# Antibody Fv variants against RelE

The target is the addiction module toxin RelE.

Target sequence: MFVLKPTNQFDKDIKLMKKRSAKNINLIKDFLFKLEIDGVSGIDKKHRPHKLVGNYKDNWEAHIKPDLLIIWFEITEEKEIILLRVGTHSDLF

Starting Fv, numbered sequentially along each chain: VH: QVQLVQSGAEVKKPGASVKVSCKAFGYTFTDSDSHWVRQAPGQGLEWVGWIKADAGSTNYAQKFQGRVTMTRDTSISTAYMELSRLRSDDTAVYYCARQLLKEAYFDIWGQGTMVTVSS VL: DIQMTQSPSSVSASVGDRVTIACRASESIEGSLNWYQQRPGKAPQLLIYAATNLHSGVPSRFSGSGSGTDFTLTINSLQPEDFATYYCQQYDEWPMTFGGGTKLEIK

Co-folded model of the target and the binder:
């Protein structure tokens, strides 16, 4: 099991998403539950987890929906996941 | 100039396979995803699937799962769609379309590739 | 899968007319809708993204509205180049799906 640690920016992203979409919040919660179990290895391939290039180089990204993305970093030896961002393409890039 | 150039028209028999190419010009190919959309004669648009140019990961519409394979070659900025076990109702124009990583829409489309499946 | 229903399937209009095209999703897609224009023999071109935003270079006579399940594309003061087929497209979930299209013909 991994310990999920949100950044301040992730918490702000969540607050914004709560104002926009209860559906998306529920999907994010479901995704985070699976991420907590086995990290990226616990994520269904339909979410297309991959490492990013550019500003978030070496961080993981997945698509919860076609236009709902989540970015995180795994500290494997500590069993920790740092939750960096969540939002639409427009929110994040 | 930014554009997507697709391979030429194909005529195939039922049961065969076709592989359509889509070469990108004028932009960094790995900063995008390639989508494939088809249009049967006189019909509307149908999403087939997509491939992430950088990661190579794919997602296909369920009706094509098991018959479609999408690949890319980043060294030549080219995406490919291969459709196997062709049927007459696969006759369509096949488009590739670009989605930039910052966007959630298809801003640049290839010219289309007509695939005709006939006995 | 989310079904997208467009109406009407075709419409005849004259240059200078105002035309409204409807698109309905089978379940809420919130604002995750794009509009494309396809001229005969050409690839589609993006008009409107995220339900209401004009793509770069699109004339201001085009506008999009709606949220949830019901969306509208409006074309004010039709021009000769606007006679084409129009498609809505949702991106709320996979597979992405298009409406059946609305063909706009010269009267």
């Amino acid at each position: 099991m991994f310990v999920l640690k949100p950044t301040n920016q992730f918490d702000k992203d969540i607050k914004l998403m709560k104002k926009r979409s209860a559906k998306n919040i529920n999907l994010i919660k479901d995704f985070l539950f699976k991420l907590e179990i086995d990290g990226v290895s616990g994520i269904d391939k339909k979410h297309r987890p991959h490492k990013l290039v550019g500003n978030y180089k070496d961080n993981w990204e997945a698509h919860i929906k076609p236009d709902l993305l989540i970015i995180w970093f795994e500290i494997t030896e500590e069993k920790e996941i740092i939750l960096l961002r969540v939002g639409t393409h427009s929110d994040l890039f | 100039q930014v554009q997507l150039v697709q391979s030429g028209a194909e005529v195939k028999k039922p049961g065969a396979s076709v592989k359509v190419s889509c070469k990108a010009f004028g932009y960094t190919f790995t900063d995008s995803d390639s989508h494939w959309v088809r249009q049967a004669p006189g019909q509307g648009l149908e999403w087939v699937g997509w491939i992430k140019a950088d990661a190579g990961s794919t997602n296909y519409a369920q009706k094509f799962q098991g018959r479609v394979t999408m690949t890319r070659d980043t060294s030549i900025s080219t995406a490919y769609m291969e459709l196997s076990r062709l049927r007459s109702d696969d006759t369509a124009v096949y488009y590739c379309a670009r989605q930039l990583l910052k966007e959630a829409y298809f801003d640049i489309w290839g010219q289309g590739t007509m695939v005709t499946v006939s006995s | 899968d989310i079904q997208m229903t467009q109406s009407p399937s075709s419409v005849s209009a004259s240059v200078g007319d105002r035309v409204t095209i409807a698109c309905r999703a089978s379940e809420s897609i919130e604002g995750s809708l794009n509009w494309y224009q396809q001229r005969p023999g050409k690839a589609p071109q993006l008009l409107i993204y995220a339900a209401t935003n004009l793509h770069s270079g699109v004339p201001s006579r085009f506008s999009g509205s709606g949220s949830g399940t019901d969306f509208t594309l409006t074309i004010n003061s039709l021009q000769p180049e606007d006679f084409a087929t129009y498609y809505c497209q949702q991106y709320d979930e996979w597979p992405m799906t298009f409406g059946g299209g609305t063909k706009l013909e010269i009267k």

All structures and outcomes here are computed, so each ranking reflects a predicted interface rather than a laboratory measurement.

## VL Y91→R

VL Y91→R ranks far lower than the starting design, which remains the template. The CDR-L3 tyrosine rests against RelE loop residue D67, whereas the arginine variant cannot be placed reliably on the target. Arginine might seem a natural partner for aspartate, but the result suggests that opposite charge cannot substitute for the fit of the ring.

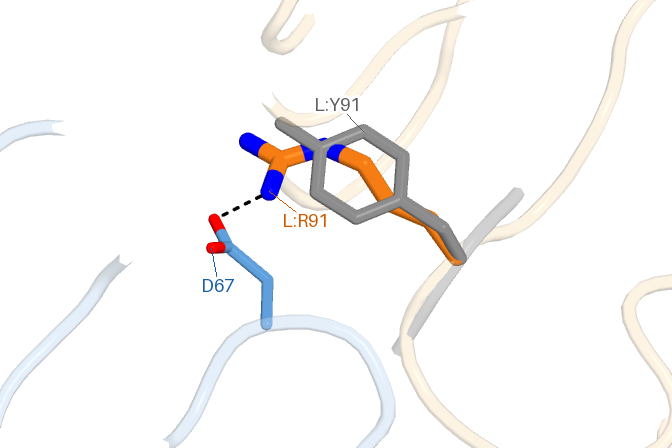
VL Y91→R beside RelE D67, with the old side chain in gray, the new one in orange and the target in blue. Only one of the repeated predictions is pictured each time, with dashes for its possible hydrogen bonds; only those that persist from model to model count as bonds in the text.

## VH D33→Y

VH D33→Y is predicted to boost binding and becomes the template. The CDR-H1 aspartate has no consistent partner, while tyrosine lies against RelE H63 and H89 and hydrogen-bonds to both. Its longer reach and hydroxyl-bearing ring probably suit this histidine pair. Elsewhere, VH K52 gains a hydrogen bond to RelE H50 and a salt bridge to RelE E61, and VH D54 meets RelE V53.

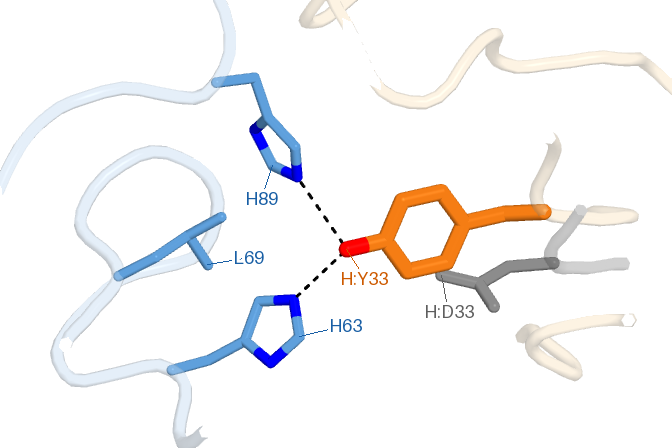
VH D33→Y with RelE H63, L69 and H89.

## VH E103→N

VH E103→N scores above the template and is carried forward. In CDR-H3, both glutamate and asparagine only graze RelE H89. Removing a charge or shortening the side chain may help, but the contacts do not explain the gain.

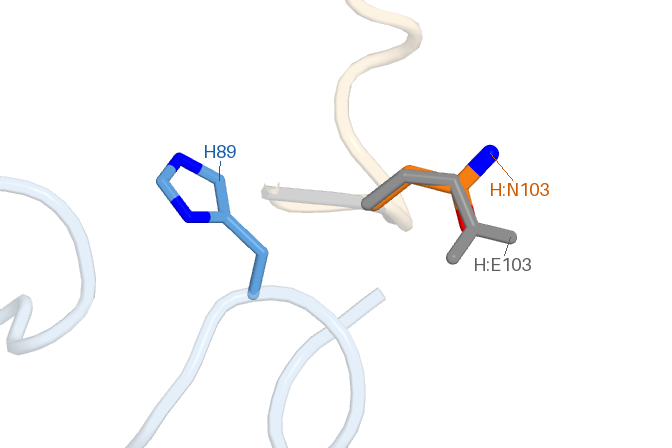
VH E103→N near RelE H89.

## VH K52→P

With VH K52→P, predicted binding is essentially unchanged, and the template keeps lysine. Proline gives up this CDR-H2 position's packing and hydrogen bond with RelE H50, along with the salt bridge to RelE E61. VH W50 also leaves RelE R48, while VL M96 settles against RelE P66. It is unclear why these losses cost so little.

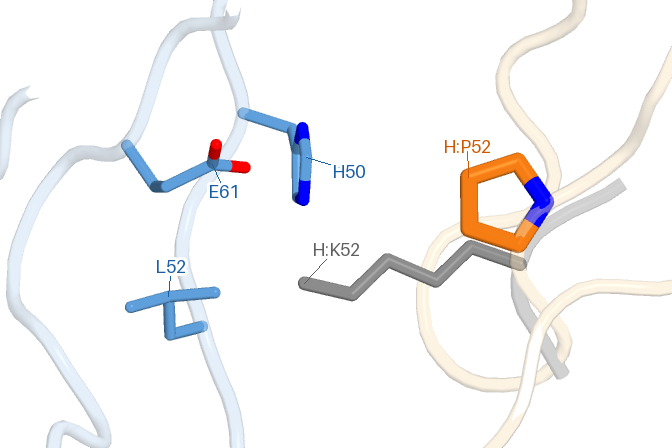
VH K52→P with RelE H50, L52 and E61.

## VH K52→N

VH K52→N ranks lower and is set aside. Asparagine retains only a glancing contact with RelE H50, without lysine's hydrogen bond or its salt bridge to RelE E61. Because proline loses the same bonds without a penalty, their absence alone cannot account for the drop.

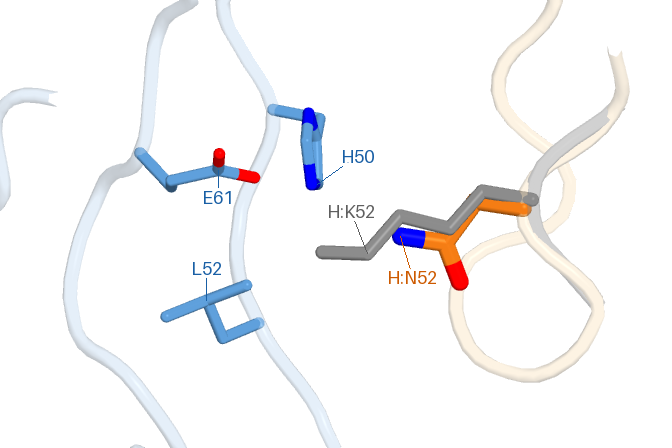
VH K52→N with RelE H50, L52 and E61.

## VL Y91→S

Predicted binding is sharply reduced by VL Y91→S, so tyrosine stays. Serine merely brushes RelE P66 and D67, and a new backbone hydrogen bond between VL S28 and RelE K23 does not compensate. With both a small polar residue and a long cationic one faring poorly, the tyrosine's fit against RelE D67 appears important.

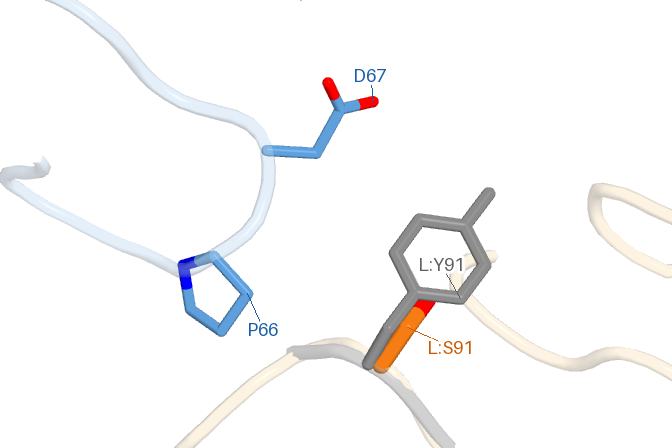
VL Y91→S beside RelE P66 and D67.

## VL W94→E

VL W94→E scores below the template and is not kept. This CDR-L3 position contacts RelE P66 before and after the swap, and VL M96 now joins it there. A charged carboxylate is probably a poorer partner for the nonpolar proline ring than the flat face of tryptophan.

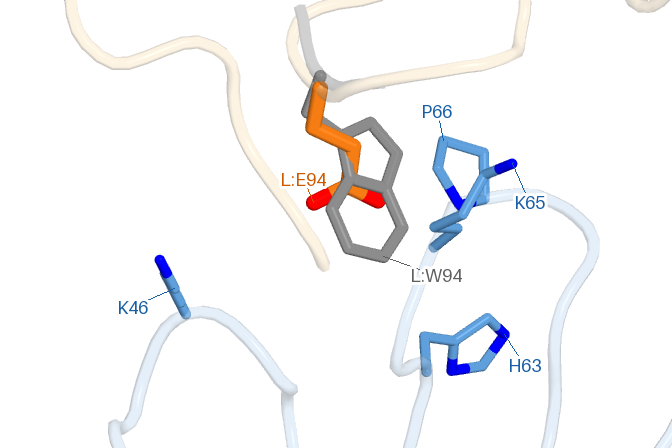
VL W94→E with RelE K46, H63, K65 and P66.

## VH D54→E

VH D54→E ranks about level with the template, which retains aspartate. Either acidic residue in this CDR-H2 position leans on RelE V53. The extra methylene preserves the charge and finds no new partner, consistent with the neutral result.

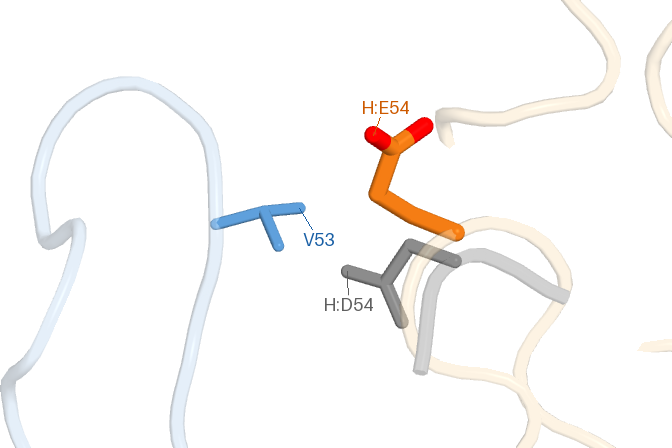
VH D54→E next to RelE V53.

## VL M96→L

Predicted binding is improved by VL M96→L, and the swap enters the template. The CDR-L3 methionine only skims RelE P66, whereas leucine sits against it. The branched, less flexible side chain plausibly fits the proline better, and the variant comes out ahead even though VH K52 loses its packing with RelE H50.

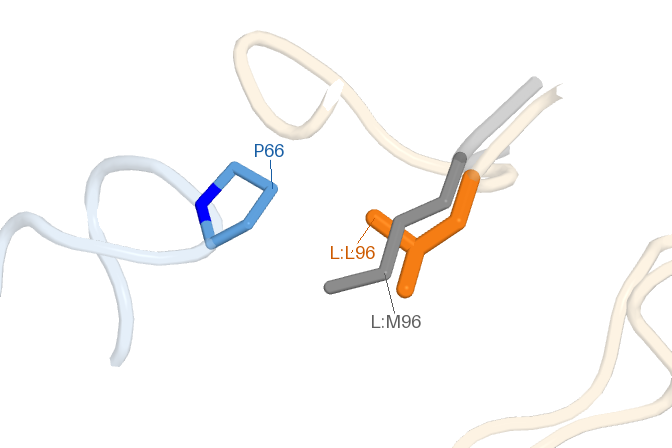
VL M96→L beside RelE P66.

## VH S57→V

VH S57→V ranks higher and gives the new template. Serine in this CDR-H2 position contacts RelE H50, and valine keeps that contact while also reaching RelE R48. Its methyl groups likely offer a useful nonpolar surface to the histidine ring and the arginine side chain.

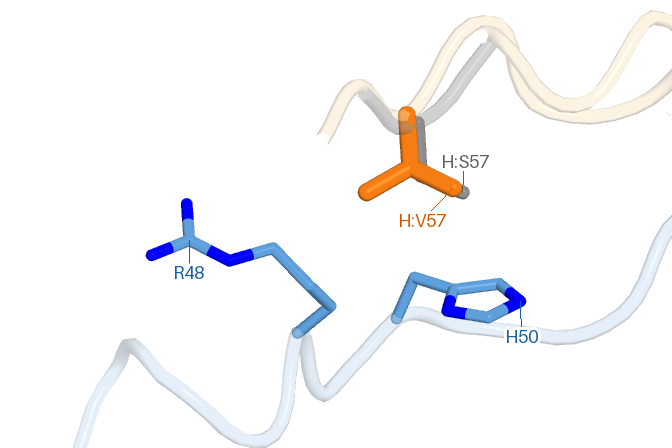
VH S57→V with RelE R48 and H50.

## VL E30→D

VL E30→D makes little difference to predicted binding, so glutamate remains. The CDR-L1 hydrogen bond to RelE S21 disappears, leaving the shorter aspartate in marginal contact with RelE S21 and K23. VH V57 also loses its contact with RelE R48. The hydrogen bond seems dispensable, at least while the negative charge is preserved.

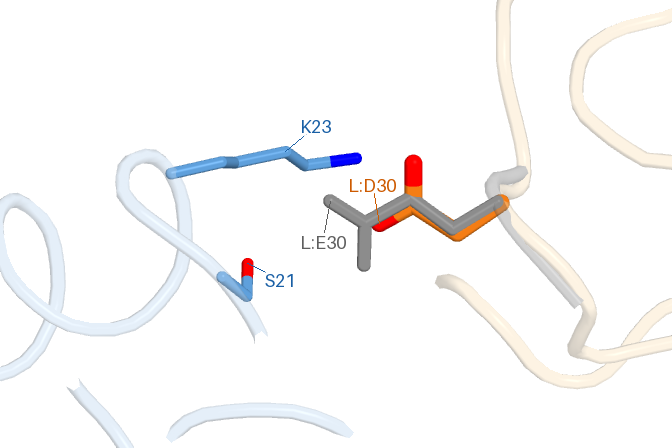
VL E30→D near RelE S21 and K23.

## VH V57→G

VH V57→G scores far below the template, and valine is retained. Lacking a side chain, glycine loses the contacts with RelE R48 and H50, and VH W50 also parts from that arginine. The missing nonpolar bulk is a likely cause, perhaps compounded by a more flexible CDR-H2 backbone.

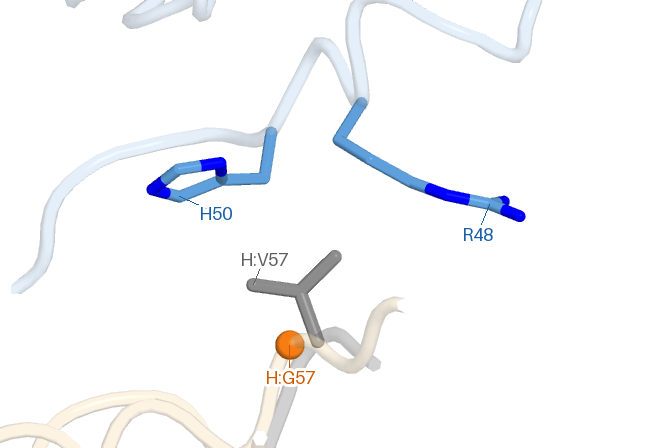
VH V57→G with RelE R48 and H50.

## VH D54→L

VH D54→L leaves the ranking about where it is and is not adopted. Leucine lies against RelE V53, as aspartate does. Although a hydrophobic residue might be expected to suit valine, the similar results for aspartate, glutamate and leucine suggest that this contact is fairly indifferent to side-chain chemistry.

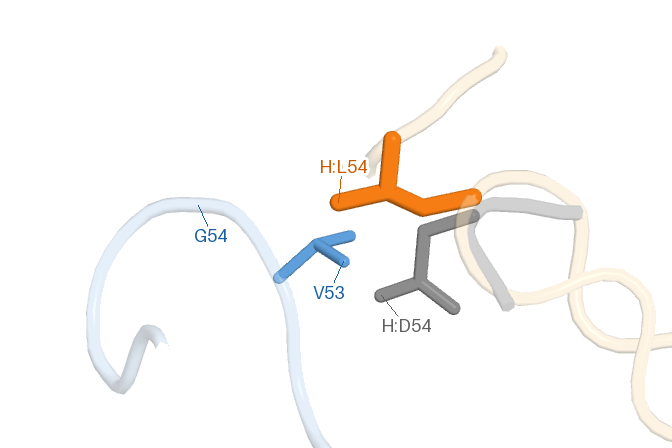
VH D54→L beside RelE V53 and G54.

## VL W94→L

VL W94→L is predicted to diminish binding, so the template keeps tryptophan. The drop comes even though leucine still meets RelE P66 and VH N59 gains a hydrogen bond to RelE R48. Hydrophobicity alone therefore seems insufficient here, possibly because leucine, like glutamate, has no aromatic face to lay against proline.

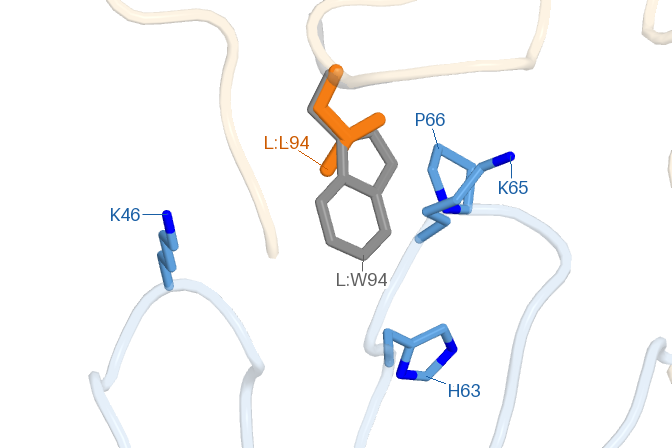
VL W94→L with RelE K46, H63, K65 and P66.

## VH L101→K

VH L101→K scores on a par with the template, and leucine stays in CDR-H3. Lysine maintains the contact with RelE F93, presumably through its methylene chain. Elsewhere, VH K52 regains packing with RelE H50, VH N59 hydrogen-bonds to RelE R48, and VL S28 forms a backbone hydrogen bond with RelE K23. These additions bring no clear net benefit.

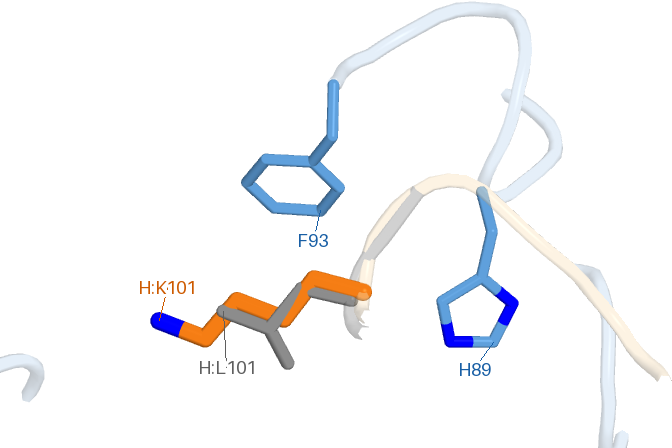
VH L101→K near RelE H89 and F93.

## VH N103→G

Predicted binding holds steady with VH N103→G, which is not carried forward. Glycine, like asparagine, makes only fleeting contact with RelE H89, and the main-chain hydrogen bond between VH K102 and RelE S90 is lost. The tie suggests that the earlier gain here owes more to removing glutamate than to adding asparagine.

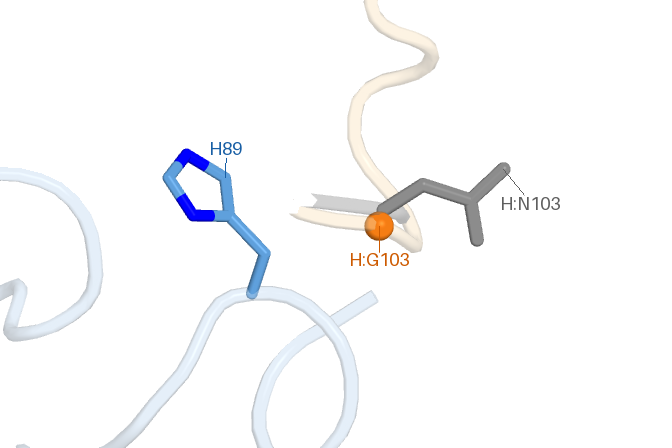
VH N103→G near RelE H89.

## VL W94→F

VL W94→F ranks alongside the template, leaving tryptophan in place. Phenylalanine preserves the contact with RelE P66, although VH V57 separates from RelE R48 and VH K102 loses its main-chain bond to RelE S90. Its tolerance, where leucine and glutamate rank lower, points to a preference for an aromatic ring against the proline.

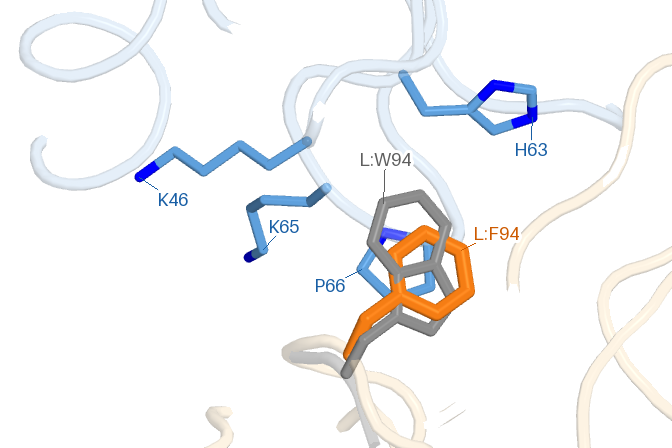
VL W94→F with RelE K46, H63, K65 and P66.

## VL E30→H

With VL E30→H, predicted binding is reduced, and the template stands. Histidine loses the hydrogen bond to RelE S21 and only grazes RelE K23. Aspartate loses that bond too, without a penalty, so the likelier cause is the removal of negative charge near the target lysine, or an awkward fit of the ring.

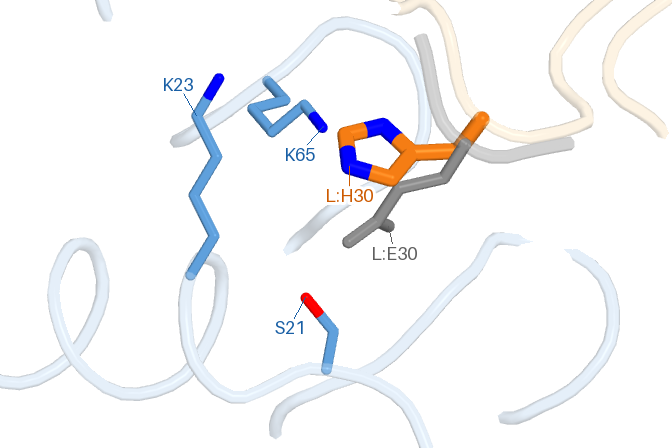
VL E30→H with RelE S21, K23 and K65.

## VH D33→Y + VH S57→V + VH E103→N + VL M96→L

The best design of the series combines these four swaps. It ranks far higher than the starting Fv, and its interface is predicted with confidence.

Final Fv: VH: QVQLVQSGAEVKKPGASVKVSCKAFGYTFTDSYSHWVRQAPGQGLEWVGWIKADAGVTNYAQKFQGRVTMTRDTSISTAYMELSRLRSDDTAVYYCARQLLKNAYFDIWGQGTMVTVSS VL: DIQMTQSPSSVSASVGDRVTIACRASESIEGSLNWYQQRPGKAPQLLIYAATNLHSGVPSRFSGSGSGTDFTLTINSLQPEDFATYYCQQYDEWPLTFGGGTKLEIK

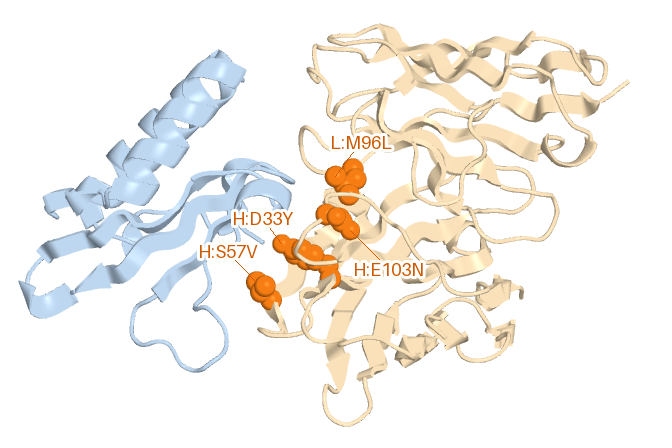
The final complex, with RelE in pale blue, the Fv in pale orange and the side chains that differ from the start as orange spheres.

## What the predictions favor against RelE

In VH, the predictions favor a hydrogen-bonding aromatic, Y33, against RelE H63 and H89, and a compact nonpolar residue, V57, against RelE R48 and H50. VH W50 and N59 add packing around that arginine. VH L101 and K102 cover RelE F93, with either leucine or lysine serving at VH 101.

In VL, the preferences center on the RelE P66–D67 loop: tyrosine at 91 against the aspartate, and an aromatic at 94 plus leucine at 96 against the proline. An acidic residue is favored at VL 30. The salt bridges from VL D92 to RelE K23 and K65, and the contact of VH A104 with RelE D67, appear in both the starting and final models, but no variant tests them.

The predictions argue most strongly against arginine or serine at VL 91 and glycine at VH 57. They also disfavor glutamate or leucine at VL 94, histidine at VL 30, glutamate at VH 103, and asparagine at VH 52, where lysine and proline rank alike. VH 54 accepts acidic and nonpolar residues. Overall, well-fitted rings and branched nonpolar side chains at the sensitive positions are a better guide to predicted binding than extra hydrogen bonds alone.